# Antibody mutations against an arsenate reductase family protein

The target is an arsenate reductase family protein from an unclassified Algibacter: MPELASSEREIILYYNPDKPSSSKTLGYAKGQGYILRDINIVTNIFTGTQLEELASKLNVTIEGLVNKEHKDFDEGLHDSCFSANDWIKVLQKNSKLLKEPIAIRGHQAMFIKTPSDLSRL

The starting Fv, with heavy (HC) and light (LC) chains each numbered sequentially: VH: QVQLLESGGKLVKPGGSLRLSCAASGFTLSSSDIIWIRQAPGKGLEWISYIIGGINFTIYADSLMGRFTISRDNAKNSLYLQMNSLRTEDTAVYYCARVEEVPLSSDQLIFIIDHWGQGTLVTVSS VL: DIVMTQSPLSLPVTPGEPASISCRSSQSLLDSFGNNYLEWYLQKPGQSPQLLIYLASNRASGVPDRFSGSGSGTDFTLKISRVEAEDAGVYYCMQLNANRITFGGGTKVEIK

Computed backbone of the complex, before any changes:
Amino acid sequence: MPELASSEREIILYYNPDKPSSSKTLGYAKGQGYILRDINIVTNIFTGTQLEELASKLNVTIEGLVNKEHKDFDEGLHDSCFSANDWIKVLQKNSKLLKEPIAIRGHQAMFIKTPSDLSRL
Amino acid sequence: QVQLLESGGKLVKPGGSLRLSCAASGFTLSSSDIIWIRQAPGKGLEWISYIIGGINFTIYADSLMGRFTISRDNAKNSLYLQMNSLRTEDTAVYYCARVEEVPLSSDQLIFIIDHWGQGTLVTVSS
Amino acid sequence: DIVMTQSPLSLPVTPGEPASISCRSSQSLLDSFGNNYLEWYLQKPGQSPQLLIYLASNRASGVPDRFSGSGSGTDFTLKISRVEAEDAGVYYCMQLNANRITFGGGTKVEIK
Repeated sequence: MPELASSEREIILYYNPDKPSSSKTLGYAKGQGYILRDINIVTNIFTGTQLEELASKLNVTIEGLVNKEHKDFDEGLHDSCFSANDWIKVLQKNSKLLKEPIAIRGHQAMFIKTPSDLSRL
Repeated sequence: QVQLLESGGKLVKPGGSLRLSCAASGFTLSSSDIIWIRQAPGKGLEWISYIIGGINFTIYADSLMGRFTISRDNAKNSLYLQMNSLRTEDTAVYYCARVEEVPLSSDQLIFIIDHWGQGTLVTVSS
Repeated sequence: DIVMTQSPLSLPVTPGEPASISCRSSQSLLDSFGNNYLEWYLQKPGQSPQLLIYLASNRASGVPDRFSGSGSGTDFTLKISRVEAEDAGVYYCMQLNANRITFGGGTKVEIK
């Protein structure tokens, strides 16, 4: 899959099927009839380009994409001095550490805290 | 040629500690992704931990978090698995293995386990 | 975690006969590029495991063409068209999506 391009009508939704809140967002989106491209973060290996574009659209650093509260995150690394490329390597090799859900429509992206946030796109 | 050799397996009592070694030759261990996998006698394969090459990022299986830790000795091109508070259910052959990145023509990477060590037996028994 | 379920647990085979091993995952292993991240490994008696198949259907280097993998999503199959004596051992399916690896329970292929 190339860059994070999408039409103004399609929502790309990154979600984790193992996490109930994340699955609820997917279910809500399907129930509302959005035109969706759903991306299961557990079974996808992200490219560096995808992560850079995602961070840019969300206006965060690559590190800002990382869920440091996840059980797979080593607590001793909260104060780490990893480069952006190091964080890309981490996310490529542990995709469950991506903060989720994330919704993208056109040039806009946002982190989803409740399913109704999707209406803000 | 790429080789991995585990060592240090022996009989230990429950509650004890043991350090396993994984010595690499034919490649730079510190820049490669390495995993530990174990196999209890007569049982299947169980993943234990994953260390990412080039950085100090390690992930452990949930049941082992807090009891096992990984360290590197770059001078000896070796990885160590420190096992503490050992239990009888930790009895197994322990393998270290290399995860290799295989690029696809579609600009995607996949990961395979391309080399395994021969294994070292750890027995935890009173 | 993704649970991998294999069947059968034991498969006695006469030399020259075909063998078929099934693996089912608790969630789809199909990614957004159309790839299935499913691998097959063989552990011969007294040996460490070795890679047979990656991406569900690609044979690893040096693996004979009598081995073939197929399937998509949650259902995968490893076939051996004509089993040979050296094919004896335990076959494992595995999902490796970067960081949390799960193996199927194994299928012991025995040569009669």

All structures and binding changes here were computed, not measured.

## Mutant 1

LC Tyr37Leu with LC Asn97Arg was predicted to be unfavorable for binding. In CDR-L1, Leu37 kept the tyrosine's contact with target Ile45. In CDR-L3, Arg97 traded target Val42 for Ile45 and hydrogen-bonded to the Thr43 backbone. These contacts did not explain the decline, and the starting design was kept.

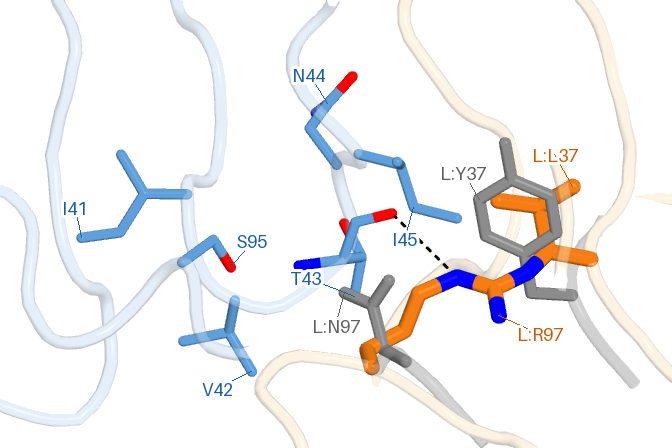
LC Asn97Arg and Tyr37Leu near target Val42, Thr43 and Ile45, with old side chains gray, new ones orange and target residues blue. Each close-up shows one of several predicted models, with close polar atoms joined by dashes; a bond that most other predictions lack is treated as absent in the text.

## Mutant 2

HC Thr58Ala and LC Ser32Ile were evaluated next, giving a tighter predicted binder than the starting design. Ala58, in CDR-H2, gained a backbone hydrogen bond with target Gly76. Ile32, in CDR-L1, lost serine's side-chain bond to target Asn44 but kept the backbone one and leaned against Ile39, a plausible hydrophobic gain. Both mutations were carried forward.

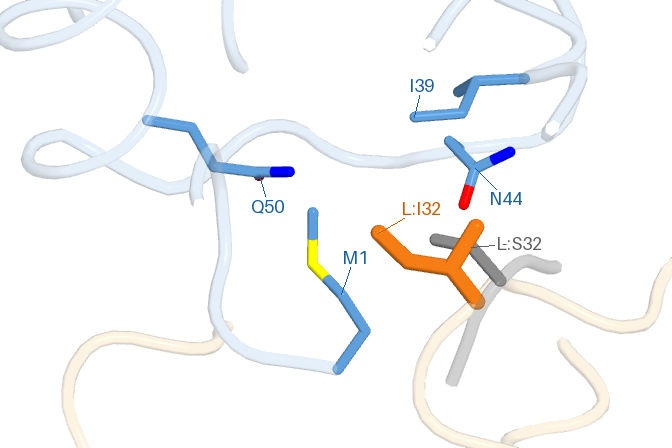
LC Ser32Ile near target Ile39 and Asn44.

## Mutant 3

Consider HC Phe57Tyr, HC Leu109Ile and LC Asn99Gly: relative to the best design so far, predicted affinity rose. Tyr57, in CDR-H2, gave up target Phe73, Gly76 and Phe82 but stayed against Leu77, Val90 and Leu97. It added hydrogen bonds to target Asn94 and the Asp72 backbone, suggesting that a hydroxyl suited this greasy patch's polar rim.

Gly99, in CDR-L3, shed asparagine's side-chain contacts with target Lys93 while keeping the backbone bond. Position 109, in CDR-H3, remained peripheral. All three mutations were carried forward.

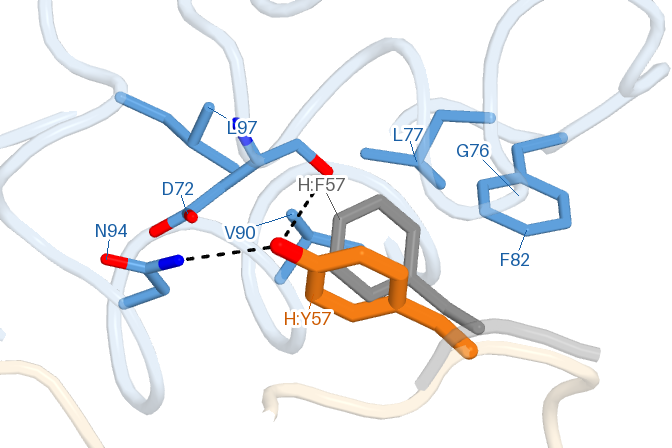
HC Phe57Tyr among target Asp72, Leu77, Val90, Asn94 and Leu97.

## Mutant 4

All told, the variant with HC Tyr57Glu and LC Phe33Tyr, Asn97Asp and Ala98Thr was predicted to bind much more weakly. No reliable binding arrangement emerged. The three replaced LC residues had touched target Thr47, Thr43 and Lys96, respectively. Glu57 may have hurt by bringing charge to the hydrophobic patch beside target Asp72.

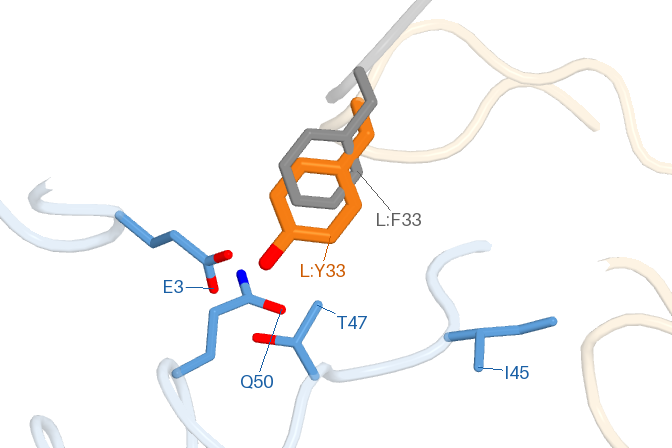
LC Phe33Tyr near target Thr47 and Gln50, overlaid on the earlier pose.

## Mutant 5

HC Tyr57Ile and Ile109Met with LC Asn97Arg and Gly99Leu were computed to be strongly unfavorable. The complex could not be placed with confidence. Isoleucine lacks Tyr57's hydrogen-bonding hydroxyl, and Leu99 might have crowded the backbone bond to target Lys93, but neither effect was isolated.

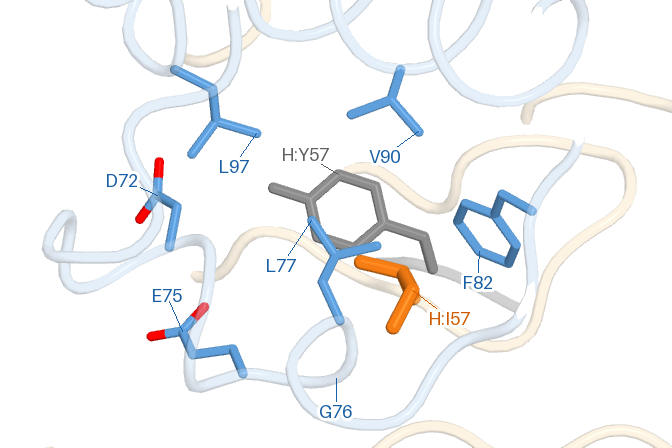
HC Tyr57Ile near target Asp72, Leu77 and Val90, overlaid on the earlier pose.

## Mutant 6

Combining HC Tyr50Met, Ile52Val and Phe111Val with LC Asn97His gave a far looser predicted binder than the best design so far. In CDR-H3, Phe111 had lain against target Ile45 and Lys93; the smaller valine held neither, a likely cost. Met50 and Val52 stayed near target Lys93, while His97 moved from Thr43 to Val42. HC Tyr57 and Asp107 each lost a hydrogen bond to the target backbone.

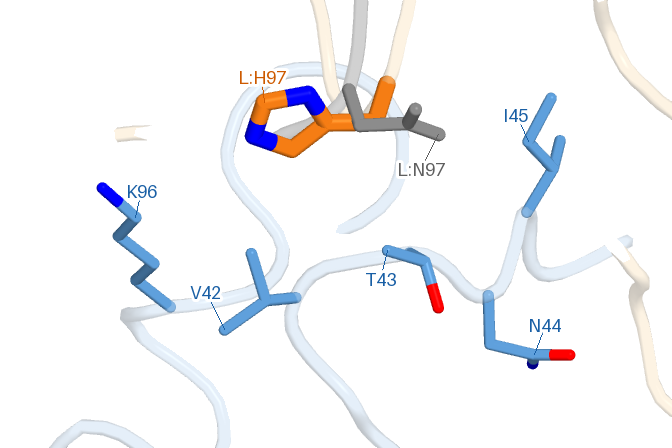
LC Asn97His near target Val42 and Thr43.

## Mutant 7

With HC Ile55Asn and Ile109Val plus LC Phe33Leu and Tyr37Asn, predicted affinity fell sharply. The modelled placement was uncertain. Ile55, in CDR-H2, had covered target Phe82 and Asp86, while Phe33 and Tyr37 had met Thr47 and Ile45. Smaller or more polar replacements may have removed too much nonpolar contact.

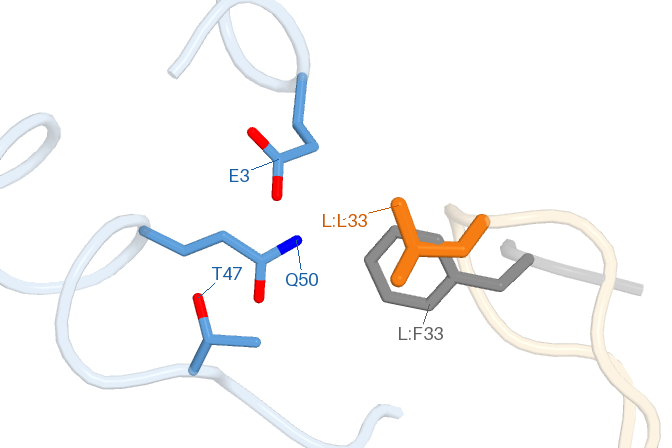
LC Phe33Leu near target Thr47 and Gln50.

## Mutant 8

The variant carrying HC Ile52Pro, HC Ala58Thr and LC Ala98Thr was expected to bind far more weakly. Pro52 still met target Lys93, position 58 had no stable contact either way, and Thr98 shifted from target Lys96 to Ser95. HC Ile55 slid from target Phe82 to Lys89 and Val90, hinting that proline had reshaped CDR-H2.

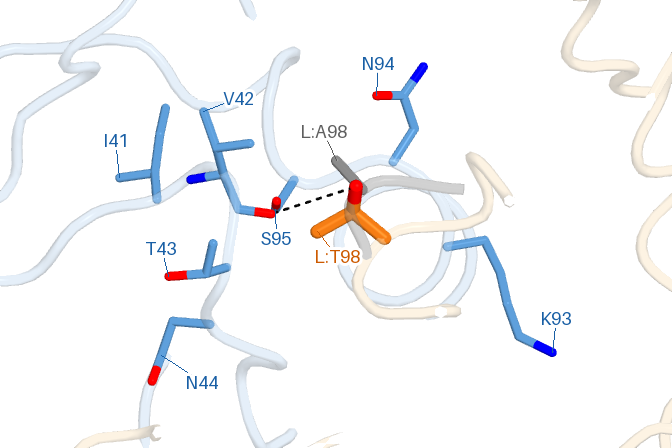
LC Ala98Thr near target Asn94 and Ser95.

## Mutant 9

HC Ile52Thr with LC Ala98Val was modelled as unfavorable. Thr52 retained target Lys93, and Val98 exchanged target Lys96 for Val42. Threonine offers less nonpolar surface to a lysine's hydrocarbon stem, but the contacts gave no clear explanation.

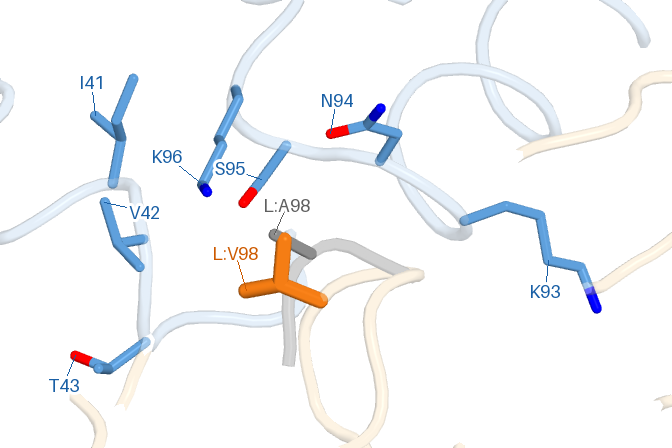
LC Ala98Val near target Val42 and Lys96.

## Mutant 10

HC Gly53Leu and Asp107Pro together yielded a much looser predicted binder. In CDR-H3, Asp107 had hydrogen-bonded to target Thr47 and Thr49, including the Thr49 backbone. Proline still touched target Thr47 but made none of these bonds, probably a substantial loss. Leu53 made no lasting contact where glycine had grazed target Lys89.

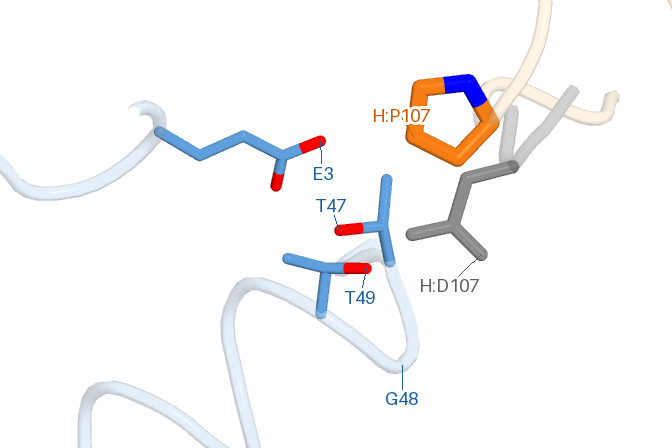
HC Asp107Pro near target Thr47, Gly48 and Thr49.

## Mutant 11

Consider HC Ile59Leu and Ser106Gly with LC Asp31Ser and Asn97Leu: predicted affinity rose above that of the best design so far. Leu59, in CDR-H2, kept target Asn94 and added Asp72. Leu97 kept target Thr43 and reached Ile45, a natural hydrophobic partner. Gly106 and Ser31 made little or no contact. Elsewhere, HC Gln108 gained target Thr47 and LC Phe33 gained Gln50, although HC Glu101 lost its salt bridge to Lys93. All four mutations were carried forward.

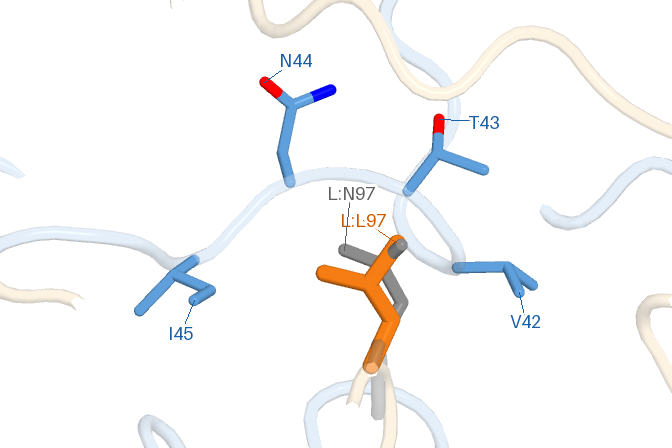
LC Asn97Leu near target Thr43 and Ile45.

## Mutant 12

Overall, the HC Asn56Thr and LC Gly99Asp variant was predicted to bind much more weakly. Asp99 formed a salt bridge with target Lys96, but lost the backbone bond to Lys93 and sat near the like-charged Asp72, seemingly a poor exchange. Thr56 brushed only target Leu77, whereas asparagine had also skimmed Asp74, Gly76 and Phe82.

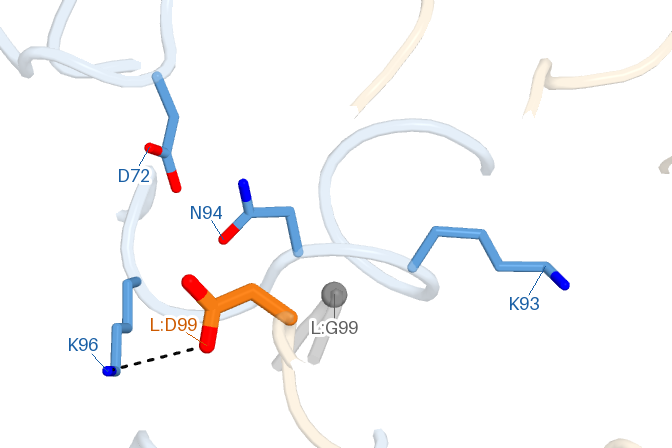
LC Gly99Asp among target Asp72, Lys93 and Lys96.

## Mutant 13

HC Ile55Met and Leu59Phe with LC Gly99Asp were computed to be unfavorable. Met55 extended its contacts to target Lys89 and Val90, and Phe59 traded target Asp72 for Lys93. Asp99 again paired with target Lys96 and lost the Lys93 backbone bond, suggesting that this bond mattered more than the salt bridge.

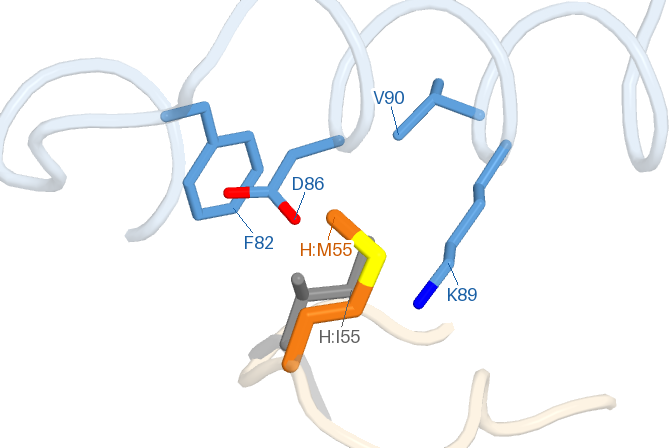
HC Ile55Met near target Phe82, Asp86, Lys89 and Val90.

## Mutant 14

HC Tyr57Ser and LC Ala98Asp produced a far looser predicted binder. The antibody shifted on the target: Ser57 left tyrosine's patch for target Ile45, and Asp98 abandoned target Val42 and Lys96, only grazing Gln50. Serine's hydroxyl, without the ring, was probably insufficient to anchor CDR-H2.

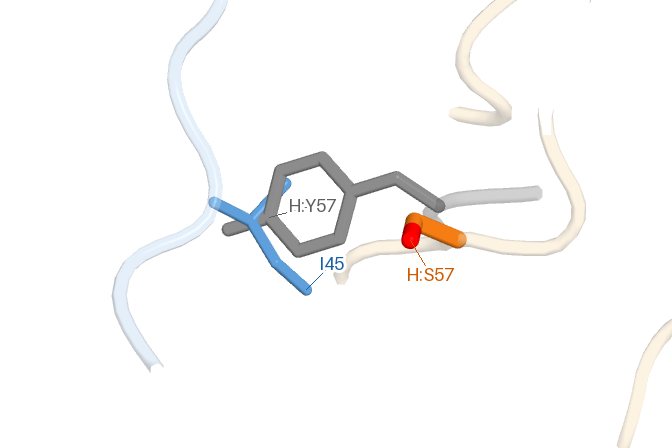
HC Tyr57Ser near target Ile45, with the old binder overlaid on the new pose.

## Mutant 15

With HC Tyr57Glu, HC Ile110Gly and LC Phe33Tyr, expected affinity dropped steeply. No dependable complex was obtained. Ile110 had only skirted target Ile45, and Phe33 had rested on Thr47 and Gln50. Glu57 may have been repelled by target Asp72 and Asp74, though both mutants containing it also carried Tyr33.

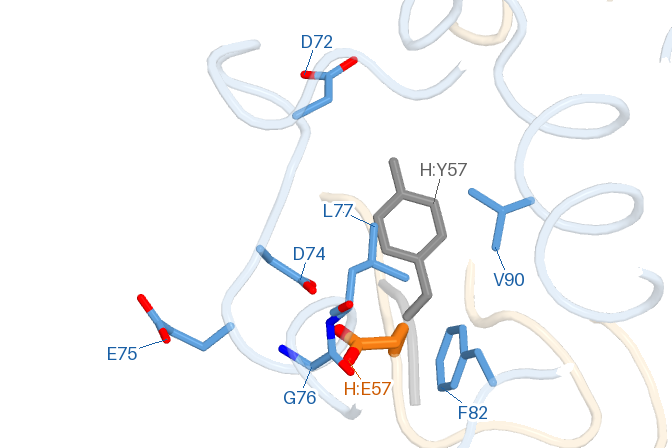
HC Tyr57Glu near target Asp72, Asp74 and Leu77, overlaid on the earlier pose.

## Mutant 16

The HC Tyr50Gln and Tyr57Arg variant was predicted to bind far more weakly. Its placement was unresolved. Tyr50 had made only marginal contact with target Lys93, so losing Tyr57 was the likelier cause: despite the nearby aspartates, arginine may have fitted the nonpolar patch poorly.

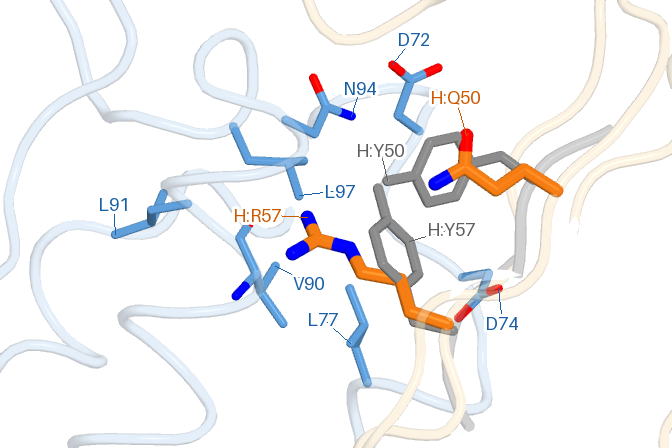
HC Tyr57Arg and Tyr50Gln near target Asp72, Asp74 and Val90, overlaid on the earlier pose.

## The resulting design

Mutant 11, which incorporated mutants 2 and 3, was best overall, with a confidently modelled interface and much stronger predicted binding than the start: VH: QVQLLESGGKLVKPGGSLRLSCAASGFTLSSSDIIWIRQAPGKGLEWISYIIGGINYALYADSLMGRFTISRDNAKNSLYLQMNSLRTEDTAVYYCARVEEVPLSGDQIIFIIDHWGQGTLVTVSS VL: DIVMTQSPLSLPVTPGEPASISCRSSQSLLSIFGNNYLEWYLQKPGQSPQLLIYLASNRASGVPDRFSGSGSGTDFTLKISRVEAEDAGVYYCMQLLAGRITFGGGTKVEIK

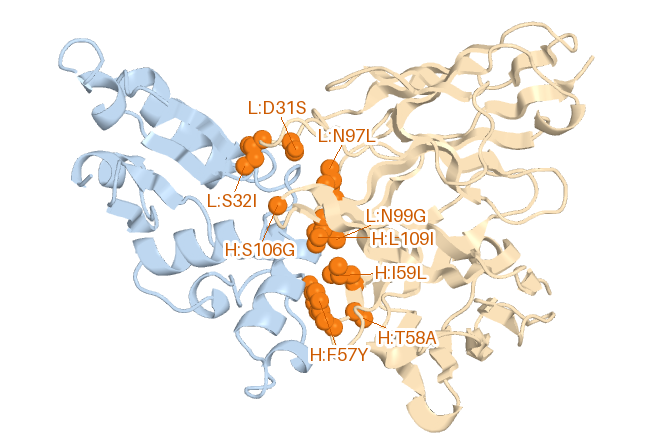
The final complex, with the target pale blue, the binder pale orange and changed side chains as orange spheres.

## What the target wants

Mutations always came in groups, so individual preferences remain inferences. The predictions favored tyrosine at HC 57, covering target Leu77, Val90 and Leu97 while hydrogen-bonding to Asn94 and the Asp72 backbone. Nearby, they favored aliphatic HC Ile52, Ile55 and Leu59 against target Lys93, Phe82 and Asn94, respectively.

Along the target's Ile39 to Gln50 stretch, they favored hydrophobic LC Ile32 and Leu97, aromatic LC Phe33, LC Tyr37 and HC Phe111, and HC Asp107 for hydrogen bonds around Thr47 and Thr49. Small LC Ala98 and Gly99 suited the loop that bonded to the target Lys93 backbone.

The predictions argued against nonaromatic residues at HC 57, proline at HC 52 or 107, shrinking HC Phe111, and enlarging or charging LC 98 and 99, even when that bought a salt bridge.